Designing a minibinder for 3-oxoacyl-[acyl-carrier protein] reductase

The surface that the binder covered ran from the target's N-terminal strand, across a neighbouring helix, to a second exposed strand and some loops and a helix beyond it. The target was 3-oxoacyl-[acyl-carrier protein] reductase from Bacillota, and the binder was a small protein of three strands and two helices.

The target sequence was: MVFEQADFTNEESTLKMIKRITEKYGEISHVVHLSSVRVENIKFKNTNWDSYNTAYNIQVRSIYIILKELLPYMEKDKYGKIVLMLSSCTINEPPKYWSDYVTNKYALLGFMKALAAEYVHKKININAISPSMIETQFLQNIPDIMIEKNAALSPLKRNAQVQDIVPLIKFLLSDEASYITGQNIAITGGNR

The starting binder was: VDIFLTRNPGGIVTGDAVYRDDDGRVVFAQFTFPATETDEEVLRGRATSRAARIFRELLPDGQ

The predicted pose of the binder on its target:
Amino acid sequence: MVFEQADFTNEESTLKMIKRITEKYGEISHVVHLSSVRVENIKFKNTNWDSYNTAYNIQVRSIYIILKELLPYMEKDKYGKIVLMLSSCTINEPPKYWSDYVTNKYALLGFMKALAAEYVHKKININAISPSMIETQFLQNIPDIMIEKNAALSPLKRNAQVQDIVPLIKFLLSDEASYITGQNIAITGGNR
Amino acid sequence: VDIFLTRNPGGIVTGDAVYRDDDGRVVFAQFTFPATETDEEVLRGRATSRAARIFRELLPDGQ
């Protein structure tokens, strides 16, 4: 196991990591992007650009740098499977006070759809999943009161769990999903 | 499985993890988690536990 400390917004550190991975493991053929940021209720008038830019770098620029390096190899091989995790805020009406989070998830949606269209002829599948609130501290940074409120309002009276999401990721990464690309698939338990 | 950790502003850590499955596929997964502690050993343990969970779920049965 290799442990590196670098600012992920640093393009040079990311490219160095990808080179080391390629040398040890070979070419990456499957990508799962699960990155997110802490969600806080912030009225727009109290926001600042540095916060927006930080969230953008963690969620959007990070996958841009990775795919910029990996897609040429996937194109040469005529094979690749890419899954991005978005949010049900790209499906449903988003909560107020989440303008930076919502903006970044929609940026990822546009990014996914644009790249899926560009790469379909290269046999590269690029899709997104948009789950509702997930009850796991490993995947999301959501206040406890929001977690409890969302579960109570859910049609199933519970939030999503990791086991509700992973089977779809595995399927979208499989060769059985080769006709599926450019799709943003909701996993909401019937919550719009 | 190898894991690369990056500290971001706002107490967010990015984990980049890679494994090769039994079919020879090289799978890259990127995830984030909140962490404000400065102890490298604690941070590494949390990241290792998260990566192991992700890849256990993503690996074929029979691992």
């Amino acid at each position: 196991m290799v442990f590196e400390q670098a600012d992920f917004t640093n393009e040079e550190s990311t490219l160095k990591m990808i080179k080391r991975i390629t040398e040890k493991y070979g070419e990456i053929s499957h990508v799962v992007h699960l990155s997110s940021v802490r969600v806080e209720n912030i009225k727009f008038k109290n926001t600042n650009w540095d916060s927006y830019n930080t969230a953008y770098n963690i969620q959007v620029r990070s996958i841009y740098i990775i795919l910029k390096e990996l897609l040429p190899y996937m194109e040469k091989d005529k094979y690749g499977k890419i899954v991005l995790m978005l949010s049900s805020c790209t499906i449903n009406e988003p909560p107020k006070y989440w303008s930076d989070y919502v903006t970044n998830k929609y940026a990822l949606l546009g990014f996914m759809k644009a790249l899926a269209a560009e790469y379909v002829h290269k046999k590269i599948n690029i899709n997104a999943i948009s789950p509702s609130m997930i009850e796991t501290q490993f995947l999301q940074n959501i206040p406890d009161i929001m977690i409890e409120k969302n579960a109570a309002l859910s049609p199933l009276k519970r939030n999503a769990q990791v086991q509700d999401i992973v089977p779809l990721i595995k399927f979208l990464l499989s060769d059985e999903a080769s006709y599926i690309t450019g799709q943003n698939i909701a996993i909401t338990g019937g919550n719009r | 499985v190898d894991i690369f950790l990056t500290r971001n502003p706002g107490g967010i850590v990015t984990g980049d993890a890679v494994y090769r499955d039994d079919d020879g596929r090289v799978v890259f997964a990127q995830f984030t988690f909140p962490a404000t502690e400065t102890d490298e050993e604690v941070l590494r343990g949390r990241a290792t536990s998260r990566a192991a969970r992700i890849f256990r779920e993503l690996l074929p049965d029979g691992q």

All structures and binding outcomes here were computed, and none was measured. Each step was compared with the baseline, the best design up to that point.

The first step was R25Q, in the binder's third strand, where Arg25 rested against the target's His30. The design was predicted to bind about as well as before, and the baseline stood. Glutamine kept that contact and hydrogen-bonded to the target's Tyr79, so a positive charge seemed unnecessary here.

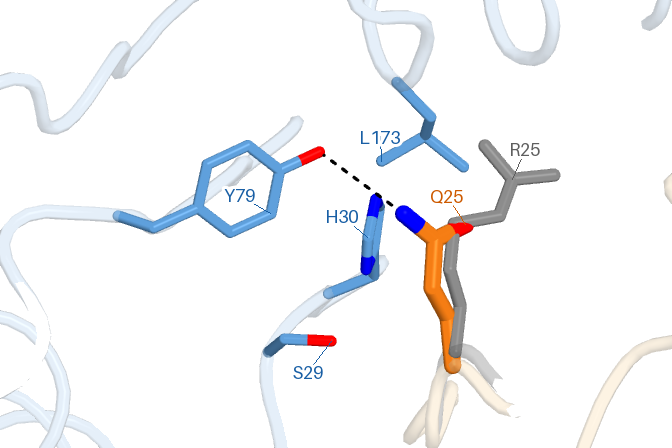
R25Q is shown near the target's His30 and Tyr79, with the old side chain gray, the new one orange and target residues blue. Here and below, any dashes link polar atoms that lie close in one sampled model; only those that persist from model to model count as bonds in the text.

Next came V1T+F28L+E40R. Binder Val1 only grazed the target, Phe28 sat among the target's Met17, Ile21, Ile28, Val31 and Ile66, and Glu40 touched target Phe3 and hydrogen-bonded to Gln5. Predicted binding was essentially unchanged, and the replacements were dropped. Thr1 and Arg40 made only glancing contacts. Leu28 reached just Ile28 and Ile66 but kept the backbone bonds to target His30 and Val32, which may explain why the smaller side chain was tolerated.

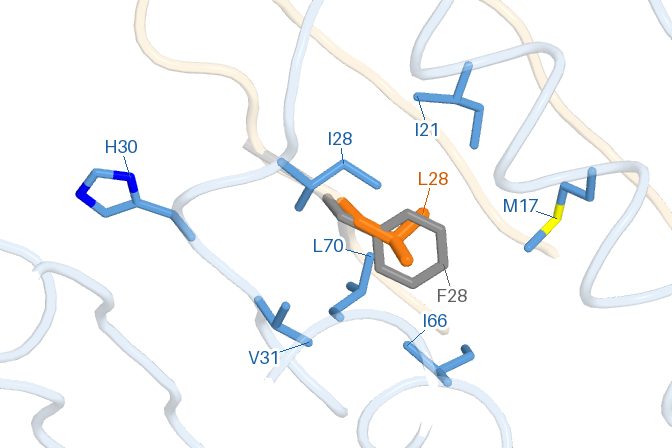
F28L is shown with the target's Met17, Ile21, Ile28, Val31 and Ile66.

D16S altered the binder's second strand, where Asp16 lay against the target's Met17. This made no real difference to predicted binding and was not kept. Serine touched the same methionine, a contact that presumably needed no charge.

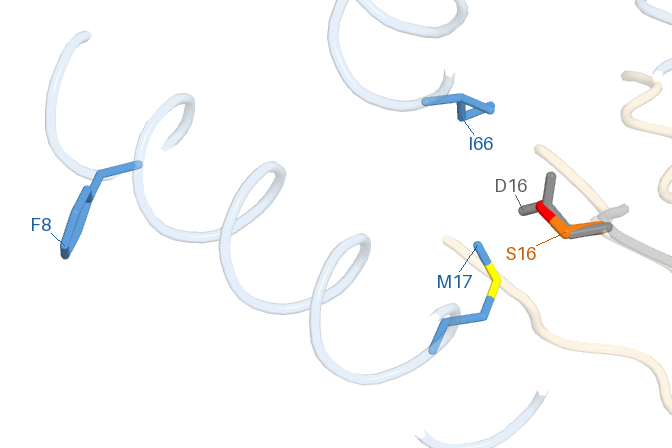
D16S is shown beside the target's Phe8, Met17 and Ile66.

In T6V+E40D+I54K, binder Thr6 had hydrogen-bonded to the backbone of target Ala6 and leaned on Asp7 and Phe8. Glu40 had met target Phe3 and Gln5, and Ile54 had covered target Leu34. The variant was predicted to bind worse and was set aside. Val6 and Asp40 had no lasting contacts, and Lys54 left Leu34. Since position 40 had tolerated arginine, the likelier causes were the lost hydroxyl at 6 or the charge at a hydrophobic site at 54.

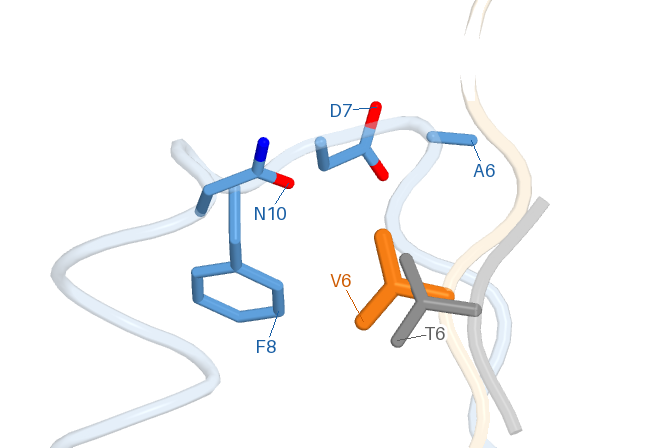
T6V is shown near the target's Ala6, Asp7 and Phe8.

The following step was F33H+P34A+R53K. Binder Phe33 had no regular partner, Pro34 brushed target Asn141, and Arg53 lay on target Phe138. The result was predicted to bind far worse, so the baseline stayed. His33 hydrogen-bonded to target Gln137 and Ala34 met Arg38, while Lys53 left Phe138. Farther away, binder Val26 lost a backbone bond to target Ser29. These contacts did not readily explain so large a decline.

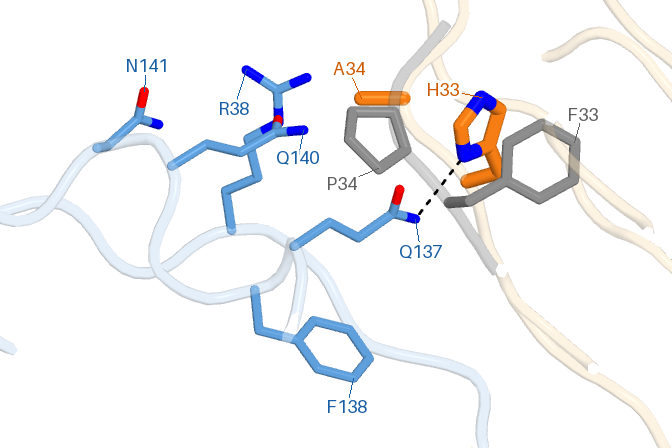
P34A and F33H are shown near the target's Arg38, Gln137, Phe138 and Asn141.

Then came I3V+A29V+L58I. Binder Ile3 touched target Met1, Ala29 scarcely reached target Val32, and Leu58 rested on target Ile169. This design was predicted to bind better, and it became the baseline. Val3 lost its contact, Ile58 kept Ile169, and Val29 settled against target Val32 and Leu34. Valine suits strands and offers more nonpolar surface than alanine, so position 29 was a plausible source of the gain, though it was not tested alone.

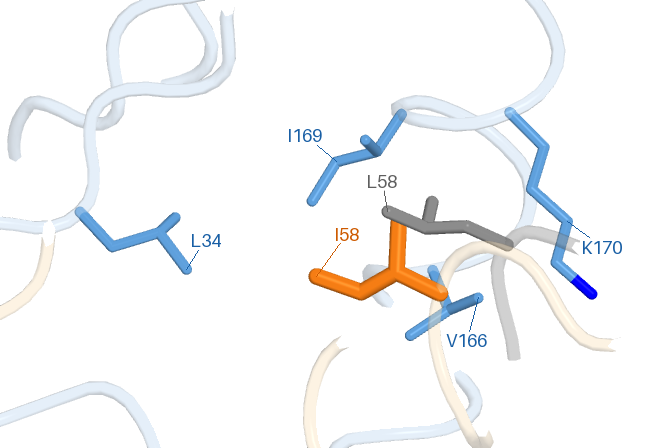
L58I is shown with the target's Val166, Ile169 and Lys170.

R25V+F28R+E57D involved the binder's Arg25 on target His30, Phe28 in its hydrophobic cluster, and Glu57, which skimmed target Phe138, Val162 and Val166. The model predicted worse binding, and the baseline held. Val25 kept His30, and Asp57 touched Val162. The binder sat differently, with Arg28 hydrogen-bonding to target His33 and Ser62 and its backbone pairing with Val32 and Leu34 instead of His30 and Val32. A charge in the nonpolar cluster may have pushed the strand out of register.

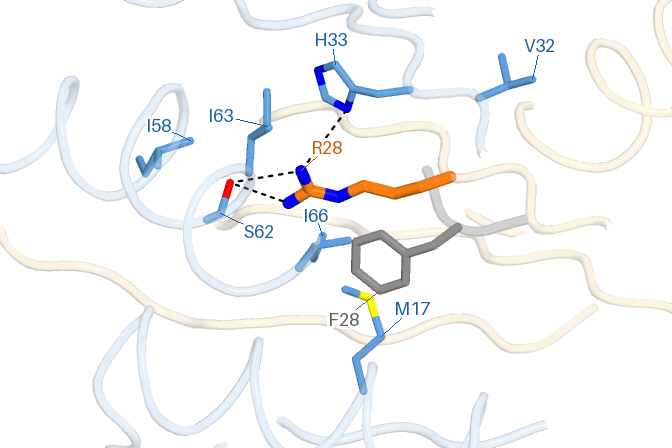
F28R is shown near the target's Val32, His33, Ser62 and Ile66, with the old binder laid onto the new pose.

The next combination was R25K+T32I+L59Y. Besides Arg25 on target His30, it changed binder Thr32, which touched target Ser35 and hydrogen-bonded to the Ser36 backbone, and Leu59, which grazed target Lys170 and Leu173. It was predicted to bind worse and was discarded. Lys25 kept His30, and Tyr59 stayed peripheral. Ile32 reached target Val37 and Ile58 and paired with the Leu34 and Ser36 backbone as the binder moved. Trading a hydroxyl for hydrophobic bulk may have disturbed the fit.

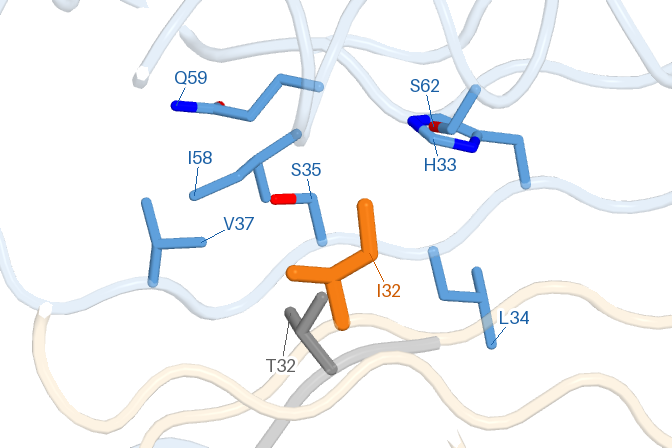
T32I is shown with the target's Leu34, Ser35, Val37 and Ile58.

In V18L+R20L+F28M, binder Val18 had touched target Ile21 and Tyr25, Arg20 had lain on Tyr25 and hydrogen-bonded to the Lys24 and Tyr25 backbone, and Phe28 had filled the cluster. Far worse binding was predicted, and nothing was retained. Leu18 added target Ile28, Met28 lost Met17 and Val31, and Leu20 came away from the target. Leucine at 28 had shed those contacts without evident cost, so suspicion fell more on Arg20's lost hydrogen bonds or on crowding at 18.

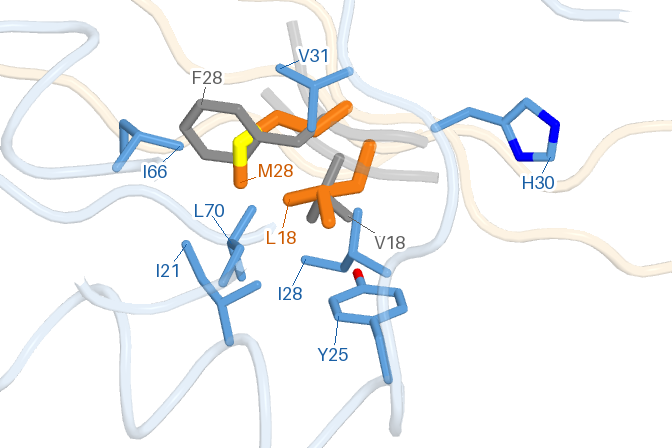
F28M and V18L are shown with the target's Ile21, Tyr25, Ile28 and Ile66.

I12V+E57K+L59Y changed binder Ile12, which touched target Ile58, along with the lightly engaged Glu57 and Leu59. The design was predicted to bind much like the baseline, which remained. Val12 kept its partner, Lys57 lay across target Val162 and Val166, and Tyr59 again made only slight contact. Position 57 apparently accepted either charge, perhaps because its hydrocarbon stem did the touching.

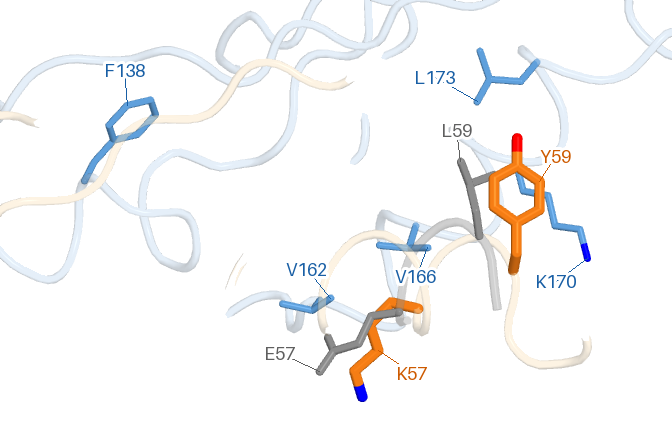
E57K and L59Y are shown near the target's Val162, Val166, Lys170 and Leu173.

D39V was a single replacement in the binder's first helix, where Asp39 had no consistent partner on the target. It was predicted to bind far better and became the new baseline. Val39 met the target's Val2, and the binder repositioned so that its first strand paired more extensively with the target's N-terminal strand, including a backbone bond between binder Val1 and target Met1. The nonpolar contact probably held the two strands together as aspartate could not.

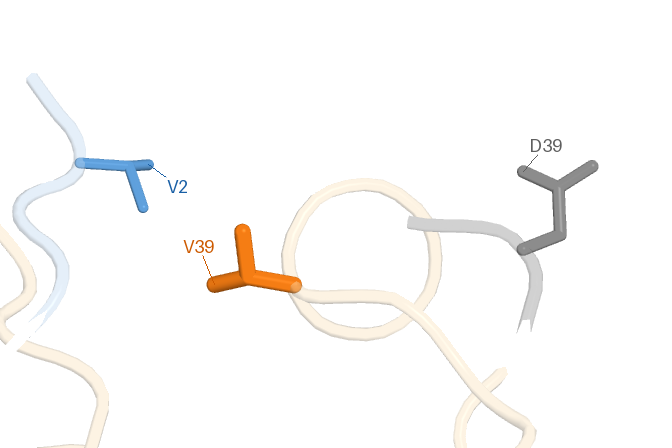
D39V is shown beside the target's Val2, with the old binder laid onto the new pose.

F4W+T32L+I58Y enlarged three binder side chains. Phe4 had touched target Phe3, Gln5, Met17, Arg20 and Ile21, Thr32 had met Ser35 and Ser36, and Ile58 had rested on Val166 and Ile169. The trio was predicted to bind far worse and was rejected. Trp4 lost Phe3 and Gln5, while Tyr58 added Lys170 and Leu173. Leu32 reached target Val37 and Ile58 but lost the Ser36 bond, and binder Gln30 lost its bonds to Ser35. The extra bulk may have strained the strand pairing, though no single replacement could be blamed.

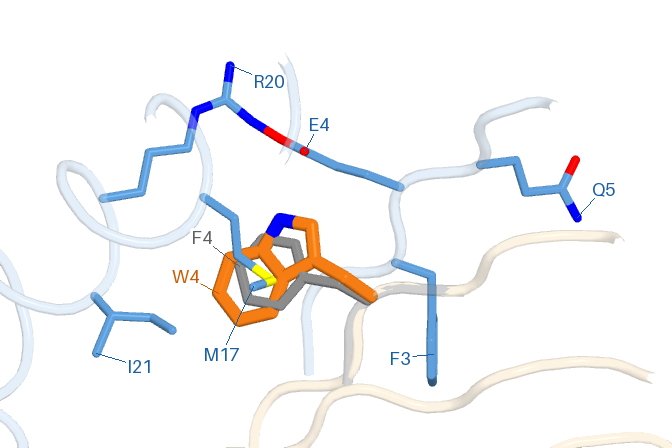
F4W is shown among the target's Phe3, Gln5, Met17, Arg20 and Ile21.

E57D, this time alone, shortened a binder glutamate that now lay on target Val162 and Val166. Predicted binding stayed level, as did the baseline. Aspartate kept only Val162, suggesting that this residue's contact with Val166 mattered little.

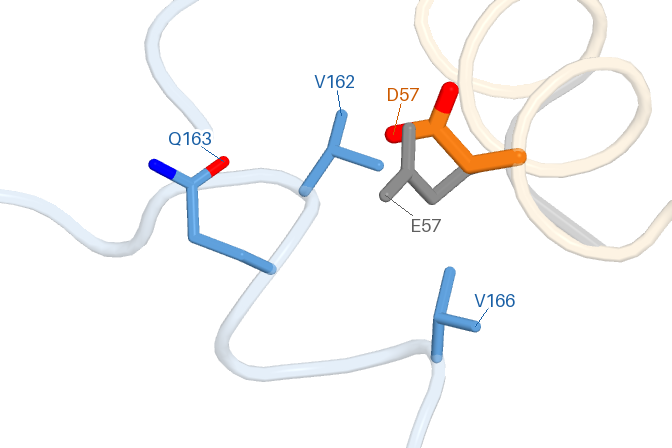
E57D is shown near the target's Val162, Gln163 and Val166.

R46K changed a binder loop, where Arg46 brushed the target's Phe138. The variant was predicted to bind about equally well and was not adopted. Lysine lost that faint contact, which had probably contributed little.

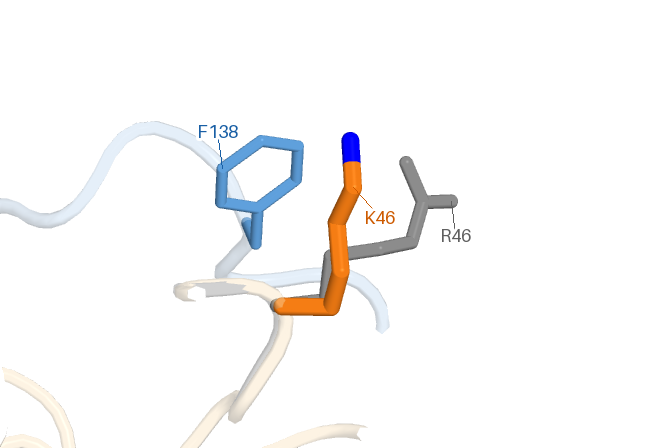
R46K is shown near the target's Phe138.

V39G removed the binder side chain that touched the target's Val2. The design was predicted to bind far worse, and valine stayed. Glycine made no lasting contact, and the binder's N-terminus lost its bonds to target Met1. Glycine is also uncharged, so valine's benefit seemed to come from its nonpolar contact and not merely from removing aspartate, although glycine may also have loosened the helix.

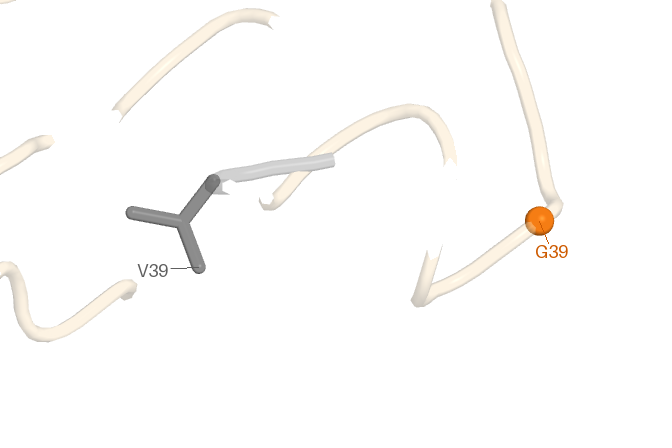
V39G is shown with the old binder laid onto the new pose and no target residue close enough to draw.

The best design overall carried I3V+A29V+D39V+L58I. It was predicted to bind far better than the start, with a confidently modelled interface.

Its sequence was: VDVFLTRNPGGIVTGDAVYRDDDGRVVFVQFTFPATETVEEVLRGRATSRAARIFREILPDGQ

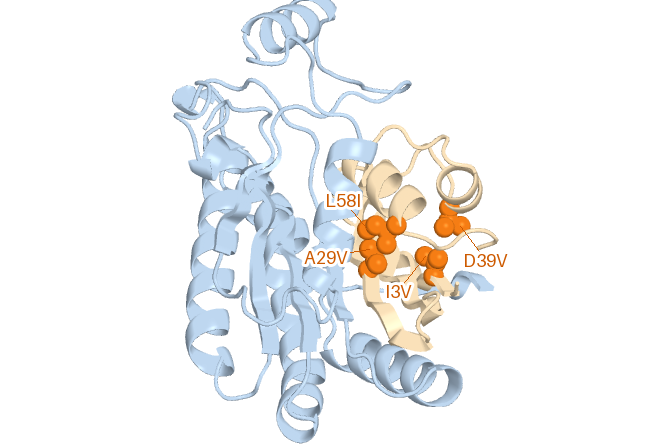
The whole final complex is shown with the target pale blue, the binder pale orange and the side chains that differ from the start as orange spheres.

The predictions favored a binder that paired its backbone with both exposed target strands, Met1 to Gln5 and Ser29 to Ser35, and supported that pairing with well-fitted nonpolar side chains. The clearest preference was valine at binder position 39, against target Val2, over either aspartate or glycine. Evidence from combined replacements was less certain. It favored Phe4 and Phe28 against target Met17 and Ile21, with leucine tolerated at 28, along with Val29 and Ile54 on target Leu34 and Ile58 on target Ile169. The binder's polar Thr6, Arg20 and Thr32 looked worth keeping, as did the untested, extensively hydrogen-bonded Gln30. Binder positions 16, 25, 46 and 57 accepted the other polar residues tried there singly. The changes to avoid, as far as the predictions showed, were charges at 28 or 54, larger hydrophobic residues at 32, and enlarging several close-fitting side chains at once.